# Fitting a β-sheet to the helices of a thiamine pyrophosphate-binding protein

This site asks a binder to cover greasy helical surfaces without stranding the polar groups among them. Isoleucine, leucine, methionine and phenylalanine lie close to lysine, arginine and several amides, which are costly to take out of water unless they find new partners. The target was a thiamine pyrophosphate-binding protein from Chloroflexota, possibly a single domain of it, and the design was an 89-residue minibinder. All structures and binding effects described here were computed, and none was measured.

Target sequence: MINSYDAIEAISEVRGNAIVVSIMTPNRYFEKLSKNKDLDLPVFGAMGKASNIALGISIARPDKKVFVLDGDGSLLMNAGSLVTVATQKPKNFFHFVFNDGVYTTTGGQPIPGSQIIDFTGLAESCGYAKSFQFEDIEDFITKLPLIIDMEGPIFVNLKVFNDSRDPGMYMRDISEIMKNLRLFLFEN

Starting binder: GIIVYFDDNTFVLILDSKKGNLYILFYDNIQGELVLFYASDDDPEFSFSEIPFDDDDLEEAVRRFADEFLDEEDREEVLRALEEYLRRR

Folding the sequences together gives this model.
């Protein structure tokens, strides 16, 4: 299994000027590890909706890559969103799911079925262009630059665990994030 | 300012209002509804709502969004953008 911290660090290294939409546990790690915070959109309280927000952004700015750092529980609450995304065929859309089998943000309750579901098979059957699964961090780091150069929508299932480097609570001012996002969305 | 994108299968509207509200309105064609995300400079918690609409009438759903969530100035900006969209299709 991949340490979530290491996977998010790897994503941060390759993101460049991509817009990153994050939710749940990835959100807290990415606050600490992001190298371009002006293009980050952390989603709070809208569980299951991160991919819908990211899809809207990817349609509005097809010239920018959009990464979604999603939780497995969040995805399962709105699995129909996979079809919504696939139907729009957003070439710039890269969907990373952190599959740890628990709701870490809400106290670590087990997610029913999260360890049984073939997430990559589900995404492909819904119409994603390609899907990938990783359980080894070195394999993920090696392949990640190639994956983000593909035409989306791309789905990446990451079999992850969290360790003692838990970053704690999210601390960034959401209003500052929204101001920066406005500048990005409305400037060329 | 306002961004509007549409084609046969999708509609996205992003409104940055002069009063400091940001709206992201997205048509979920699987659920048959508009999904709204919004925040303001005065209350930056990101909120969402689902706006139902009847019988394939995206125009009516956008008008209901404007009537329910926007003051008059923002409403007029959205309605102008919607009229432009309808003229082009």
């Amino acid at each position: 299994m991949i340490n979530s911290y290491d996977a998010i660090e790897a994503i941060s290294e390759v993101r460049g000027n991509a817009i990153v939409v994050s939710i749940m546990t990835p959100n807290r790690y990415f606050e600490k590890l992001s190298k371009n915070k002006d293009l980050d959109l952390p989603v709070f309280g809208a569980m299951g909706k991160a991919s819908n927000i990211a899809l809207g952004i990817s349609i509005a700015r097809p010239d920018k890559k959009v990464f979604v750092l999603d939780g497995d529980g969040s995805l399962l609450m709105n699995a129909g969103s996979l079809v919504t995304v696939a139907t729009q065929k957003p070439k710039n859309f890269f969907h990373f799911v952190f599959n740890d089998g628990v709701y870490t943000t809400t106290g670590g309750q087990p997610i029913p079925g999260s360890q049984i579901i073939d997430f990559t098979g589900l995404a492909e059957s819904c119409g994603y262009a390609k899907s990938f699964q990783f359980e080894d961090i070195e394999d993920f780091i090696t392949k990640l630059p190639l994956i983000i150069d593909m035409e989306g929508p791309i789905f990446v299932n990451l079999k992850v665990f969290n360790d003692s480097r838990d970053p704690g609570m999210y601390m960034r001012d959401i209003s500052e994030i929204m101001k920066n996002l406005r500048l990005f969305l409305f400037e060329n | 300012g306002i961004i509007v994108y549409f084609d046969d299968n999708t509609f996205v509207l992003i409104l940055d209002s002069k009063k400091g509200n940001l709206y992201i309105l997205f048509y979920d064609n699987i659920q048959g509804e508009l999904v709204l995300f919004y925040a303001s400079d005065d209350d930056p918690e990101f909120s969402f709502s689902e706006i139902p609409f009847d019988d394939d009438d995206l125009e009516e759903a956008v008008r209901r969004f404007a009537d329910e969530f926007l003051d008059e100035e923002d409403r007029e900006e959205v309605l102008r953008a919607l009229e432009e969209y309808l003229r082009r299709r």

The starting binder laid its strands across the target's helices. Binder Ile3 and Ile14 rested against target Ala60 and Phe186, binder Phe26 against target Asn52, Leu55 and Thr84, and binder Phe37 against target Lys49 and Ile53. The target's Arg182 formed salt bridges with the binder's Asp16 and Asp41. Each round altered the best design so far, which I call the reference, and was judged against it.

## The Gln88 edge of the target and the binder's fourth strand

Round 1 put asparagine in place of Asp7, valine in place of Thr10, isoleucine in place of Val35 and glutamine in place of Glu45. With these binder mutations, the modelled complex seemed more tightly bound. Asn7 formed a hydrogen bond to target Gln88, which the aspartate had only grazed. Val10 stayed against Gln88, giving up the threonine's hydrogen bond and its contact with target Ile59. Ile35 reached target Lys49 and Asn52, where the shorter valine had found no lasting contact, and Gln45 brushed target Ile174.

Elsewhere, binder Ile14 and Ile24 settled onto target Ile57, and binder Asp41 lost its salt bridge. Fuller packing may explain the gain, but no single mutation can take the credit. All four were carried forward.

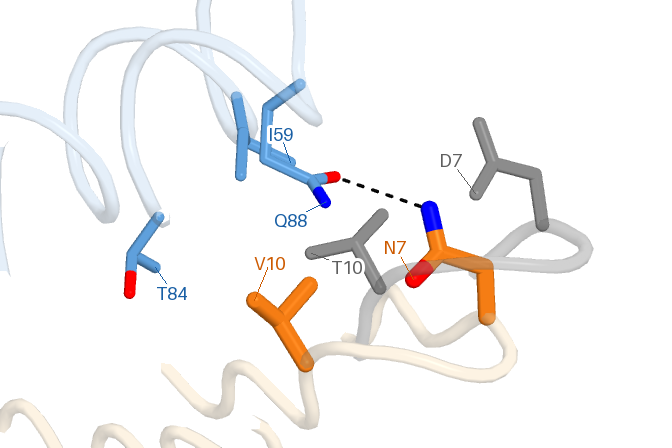
Valine in place of Thr10 and asparagine in place of Asp7, with old side chains in gray, new ones in orange, and target Ile59, Thr84 and Gln88 in blue. In every panel, a dashed line is a polar contact in that particular model; the discussion ignores those that don't recur across predictions.

Round 2 combined phenylalanine in place of Gly1, glutamate in place of Ile35, leucine in place of Phe37 and tyrosine in place of Asp41. Adding these to the binder was predicted to make binding far weaker. No reliable placement on the target emerged, so only the old contacts could be read. Gly1 and Asp41 had been marginal, whereas Ile35 had lain against target Lys49 and Asn52, and Phe37 among target Leu41, Val43, Ile53 and Met178. Shrinking that ring or putting a charge at a packed position could each have been costly, but the effects were not separable. The reference stood.

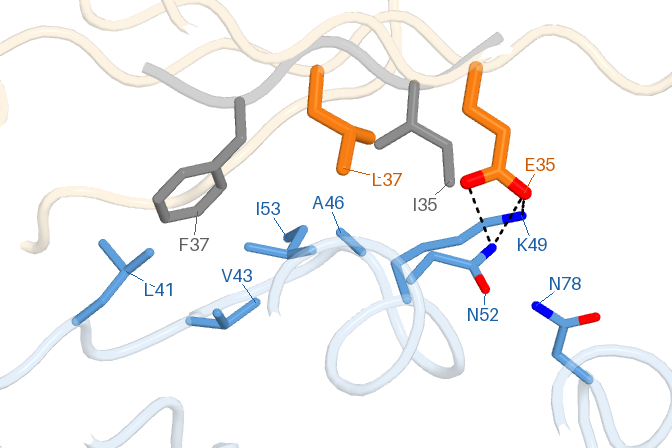
Leucine in place of Phe37 and glutamate in place of Ile35, with target Leu41, Val43, Ala46, Lys49, Asn52, Ile53 and Asn78.

For the round 3 variant, with tryptophan in place of binder Tyr38, the computed strength of binding shrank. The tyrosine had skimmed target Met178, and the indole found no steady partner. Binder Leu22 came off target Arg182 and binder Ile14 off target Ile57, suggesting that the larger ring disturbed how the sheet was seated. Binder Asp41 regained its salt bridge to Arg182, but this did not compensate, and the mutation was dropped.

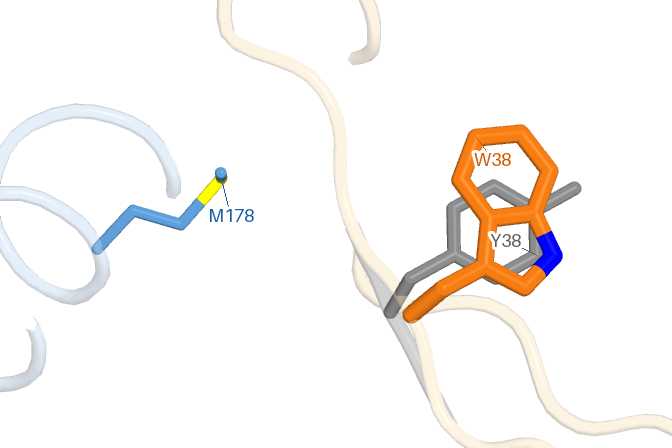
Tryptophan in place of Tyr38, with target Met178.

## Along the target helix from Asn52 to Ala60

With tyrosine in place of binder Phe26 in round 4, the predicted association seemed to hold. The ring still covered target Asn52, Leu55 and Gly56, and the tyrosine added a hydrogen bond to Asn52. Binder Ile30 and Gln31 picked up contacts nearby, while binder Asp28 lost its hydrogen bond to target Thr84. It looked like an even exchange, and phenylalanine stayed.

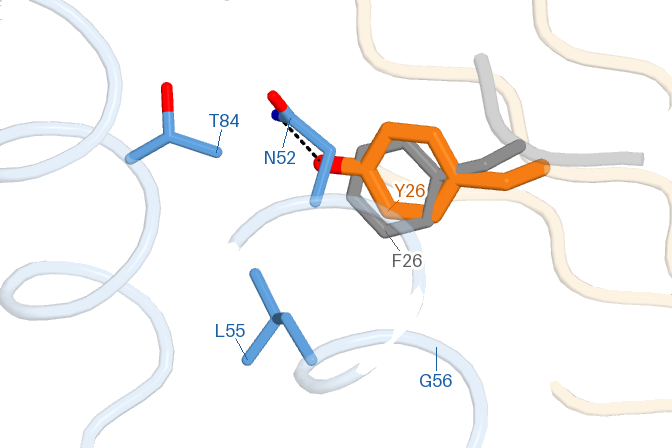
Tyrosine in place of Phe26, with target Asn52, Leu55, Gly56 and Thr84.

After round 5 put leucine in place of Ile14, the binder was predicted to bind tighter. The contacts did not explain why: leucine kept target Ala60 and Phe186 and actually lost target Ile57. Moving the branch point one carbon away from the backbone may have eased the fit against the helices. This variant became the reference.

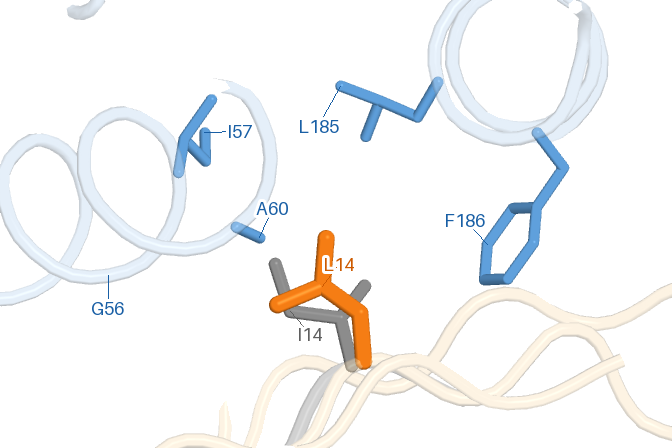
Leucine in place of Ile14, with target Gly56, Ile57, Ala60, Leu185 and Phe186.

## The binder's sheet and the loop after its fourth strand

Once round 6 put glycine in place of binder Asp43, binding was expected to decrease relative to the reference. Neither residue made lasting contact with the target. Elsewhere, binder Glu33 gained a hydrogen bond to target Asn52, and binder Ala39 slipped off target Ser175. Glycine may have made this loop more flexible and so more costly to order, though the contacts could not establish that. Aspartate was retained.

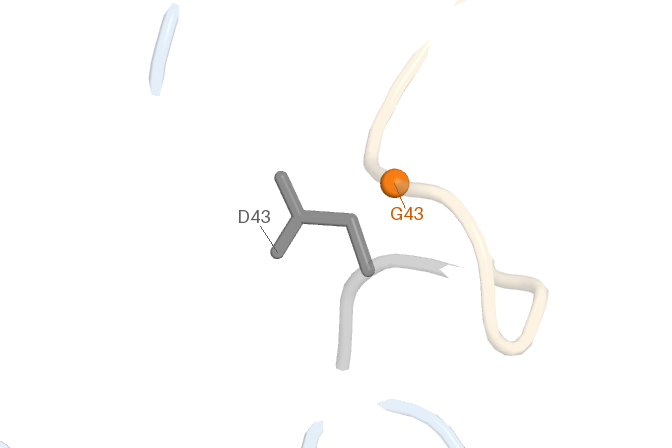
Glycine in place of Asp43, with no target residue near enough to draw.

Round 7 brought valine in place of Ile3, glycine in place of Asp16, threonine in place of Asp28 and tyrosine in place of Phe37. With this set of binder mutations, the modelled complex seemed far more loosely bound, and its geometry was too uncertain to interpret. Each of the old residues had served the interface. Ile3 had covered target Ala60 and Phe186, Asp16 had paired with target Arg182, Asp28 had hydrogen-bonded to target Thr84, and Phe37 had occupied its nonpolar patch. A lost salt bridge, a glycine within a strand and a hydroxyl in greasy surroundings were all plausible causes, none of them tested alone. The whole set was discarded.

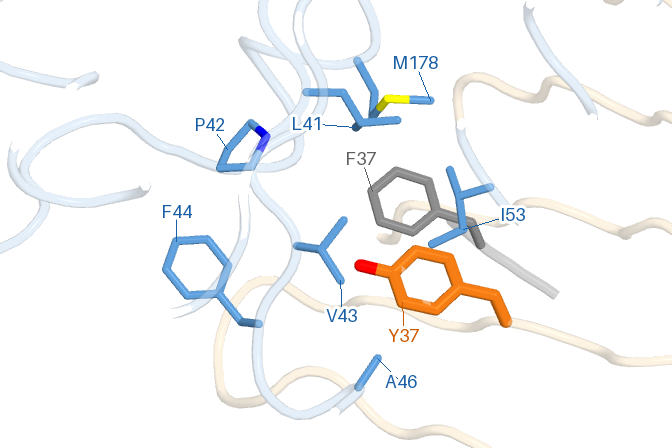
Tyrosine in place of Phe37, with target Leu41, Pro42, Val43, Phe44, Ala46, Ile53 and Met178.

In round 8, giving the binder histidine in place of Phe6 was predicted to leave binding about the same. Neither ring engaged the target. Side chains alternate sides along a strand, and since binder Tyr5 faced target Ile59, position 6 probably pointed away. Binder Gln45 gained hydrogen bonds to the backbone of target Pro42 and Phe44, while binder Ala39 left target Ile174 and Ser175. The reference was unchanged.

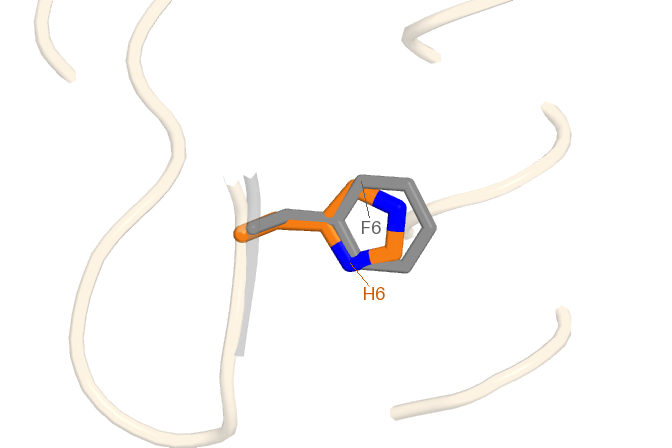
Histidine in place of Phe6, with no target residue within drawing distance.

For the round 9 variant, carrying methionine in place of binder Leu14, the computed strength of binding persisted. Methionine kept target Ala60 and Phe186 and extended to target Leu185, an addition perhaps offset by the cost of ordering a flexible chain. Like leucine, it lacks isoleucine's β-branch, which fitted the idea that bulk near the backbone was unwelcome here. Leucine stayed.

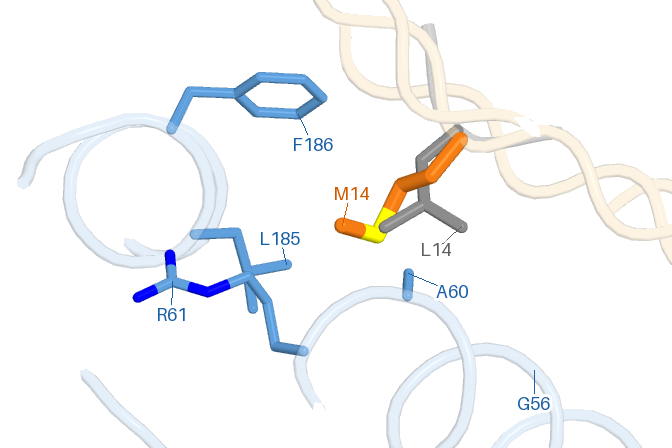
Methionine in place of Leu14, with target Gly56, Ala60, Arg61, Leu185 and Phe186.

## The binder's fifth strand and the margins of the interface

With asparagine in place of binder Phe48 in round 10, the modelled association seemed to hold. The ring had lain against target Ala46 and Lys49, and asparagine kept neither contact. That packing apparently contributed little, perhaps because it was partly exposed to solvent. The mutation was not adopted.

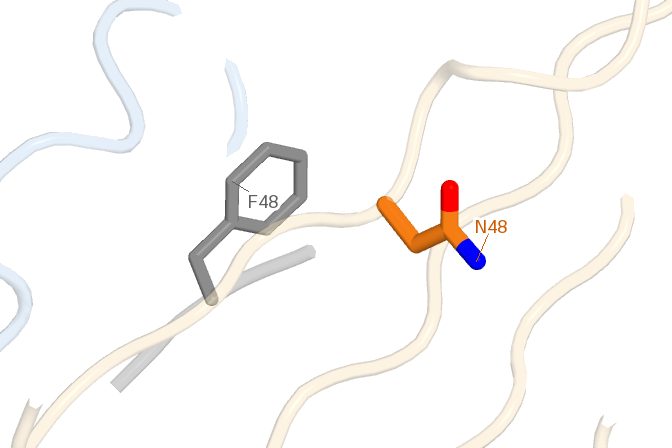
Asparagine in place of Phe48, with the old binder superimposed on the new pose and no target residue close enough to draw.

After round 11 introduced isoleucine in place of Pro44, the binder was expected to bind much as before. Proline had only brushed target Asp173, Ile174 and Ser175, and isoleucine had no steady contact. The backbone hydrogen bonds from binder Gln45 reappeared, but binder Asp43 approached the like charge of target Asp173, and some packing was lost, including binder Phe37 against target Met178. These shifts may have cancelled, and proline was kept.

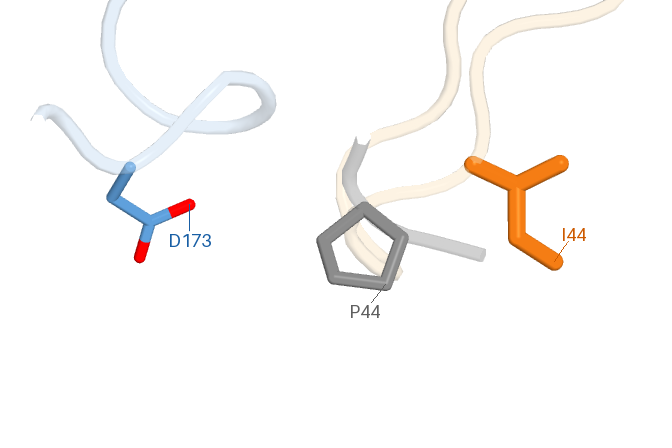
Isoleucine in place of Pro44, with target Asp173.

Once isoleucine stood in place of binder Leu15 in round 12, binding was expected to stay level with the reference. Both isomers merely grazed target Phe186, so their shapes probably mattered little to the interface. Binder Gln45 again found the target backbone, while binder Val12 and Ala39 lost some packing. The reference remained.

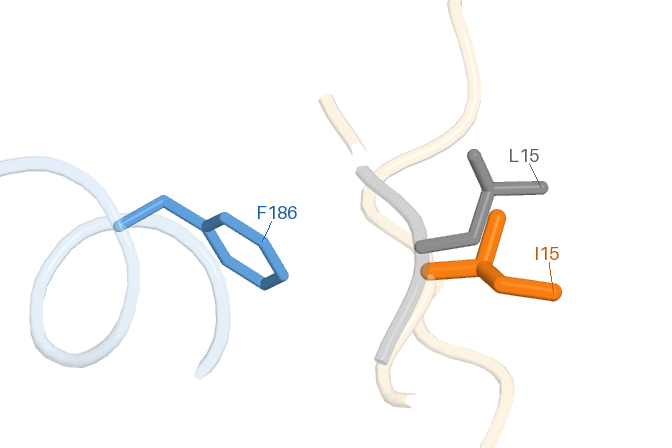
Isoleucine in place of Leu15, with target Phe186.

With valine in place of binder Ser47 in round 13, the predicted complex seemed more tightly bound. Serine had hovered near target Pro42, Val43, Phe44 and Ile174, whereas valine nestled against target Ala46, Lys49 and Ile53. Valine suits a strand, and its methyl groups plausibly matched a patch built from alanine, isoleucine and the aliphatic stem of lysine.

Binder Phe37 and Ala39 lost some packing, binder Ile30 reached target Val83, and binder Gln45 bonded to the target backbone. Those same gains had appeared in round 8 without benefit, so the valine's own packing was the likelier explanation. Val47 was carried forward.

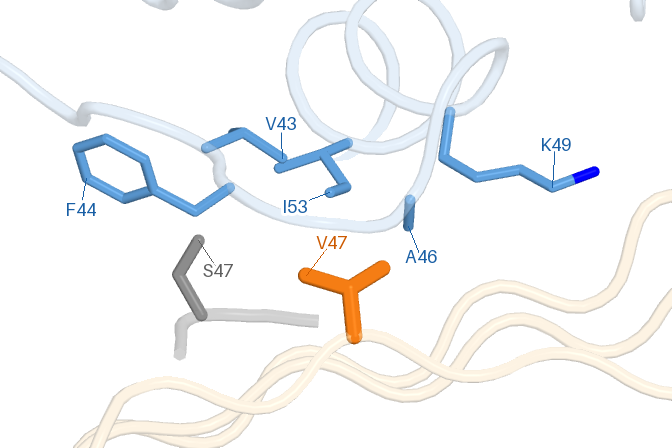
Valine in place of Ser47, with the old binder superimposed on the new pose and target Val43, Phe44, Ala46, Lys49 and Ile53 drawn.

## The target's helical face at Gly56 and Lys49

In round 14, giving the binder alanine in place of Phe26 was predicted to make binding far weaker. The ring had spanned target Asn52, Leu55, Gly56 and Thr84, and the methyl group held none of them. A glycine leaves a hollow on a helix, which phenylalanine or tyrosine could apparently cover and alanine could not. New hydrogen bonds from binder Gln31 to target Asn52 and Thr84 did not make up the loss, and Phe26 was retained.

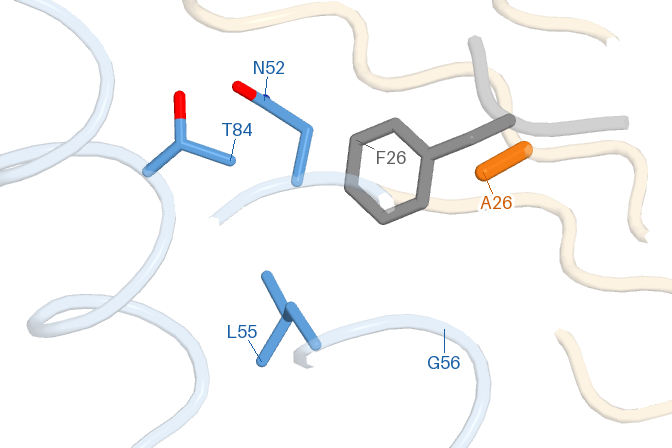
Alanine in place of Phe26, with target Asn52, Leu55, Gly56 and Thr84.

For the round 15 variant, with isoleucine in place of binder Ser49, the modelled strength of binding persisted. A glancing contact with the target's Lys49 became real packing. Unlike binder Val47, however, the isoleucine met only a flexible lysine, which probably offered little nonpolar surface to bury. Serine stayed.

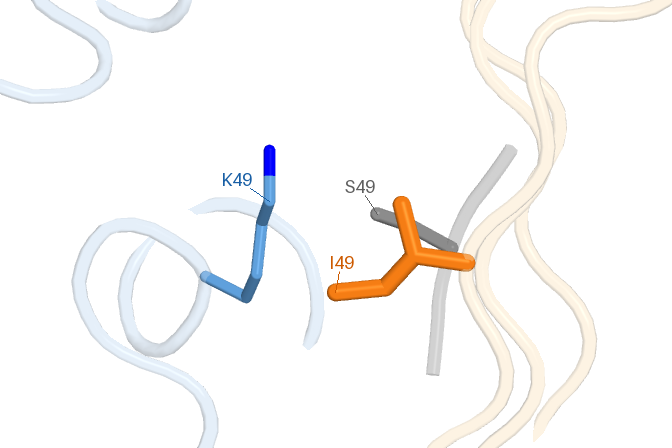
Isoleucine in place of binder Ser49, with target Lys49.

## The binder loop beside target Thr87 and Gln88

With aspartate in place of binder Asn9 in round 16, the computed association seemed to hold. Amide and carboxylate alike only skimmed target Thr87 and Gln88, so the new charge presumably remained in water. The mutation was not kept.

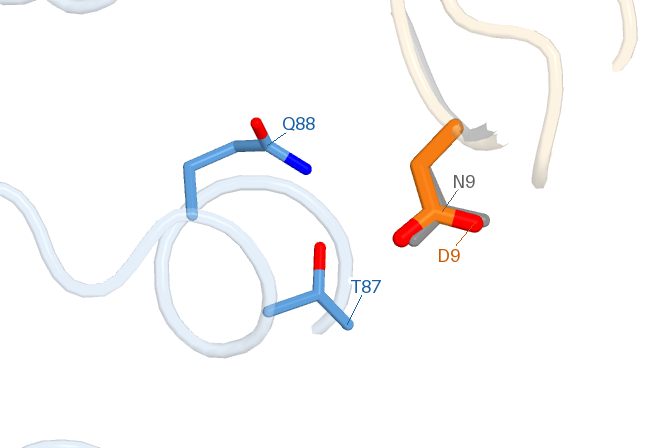
Aspartate in place of Asn9, with target Thr87 and Gln88.

After round 17 put serine in place of Asn9, the binder was predicted to bind as before. Serine made the same faint contact with target Thr87 and Gln88, suggesting that the position was indifferent among small polar residues. Asparagine remained.

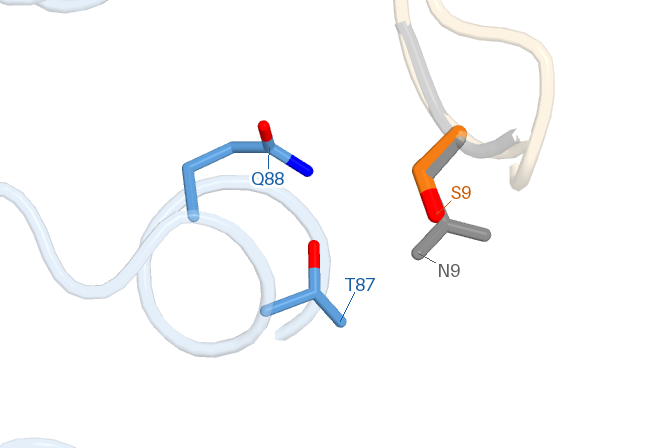
Serine in place of Asn9, with target Thr87 and Gln88.

## The interface as a whole

The best design was the one from round 13, predicted to bind far better than the start. It carried Asn7, Val10, Ile35 and Gln45 from round 1, Leu14 from round 5, and Val47.

Final binder: GIIVYFNDNVFVLLLDSKKGNLYILFYDNIQGELILFYASDDDPQFVFSEIPFDDDDLEEAVRRFADEFLDEEDREEVLRALEEYLRRR

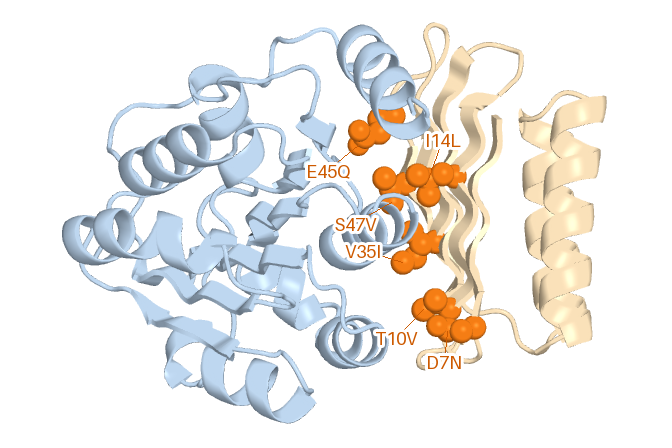
The whole final complex, with the target in pale blue, the binder in pale orange and the side chains that differ from the start as orange spheres.

The predictions favored a sheet with well-fitted nonpolar side chains along the target's helices. The clearest evidence was for an aromatic ring at binder position 26 over target Gly56, leucine or methionine at position 14 against target Ala60 and Phe186, and a compact hydrophobic residue, valine, at position 47 beside target Ala46 and Ile53. Binder Ile3, Val12, Leu22, Ile24, Ile35 and Phe37 extended this face, although none was tested alone.

Around it, the favored model gave the target's polar groups partners. Binder Asp16, Glu33 and Asp41 paired with target Arg182, Lys49 and Lys179, respectively. Binder Asn7, Asp28 and Gln31 hydrogen-bonded to target Gln88, Thr84 and Asn78, and binder Gln45 to the backbone of target Pro42 and Phe44. Extra hydrogen bonds or packing at the margins did not reliably improve predicted binding.

The predictions argued against removing the ring at binder position 26, and against tryptophan at 38 or glycine at 43, even though those two positions hardly met the target. They also disfavored both combinations that replaced Phe37 along with other interface residues, so the cautious choice was to keep Phe37, Ile35 and the aspartates at 16 and 28.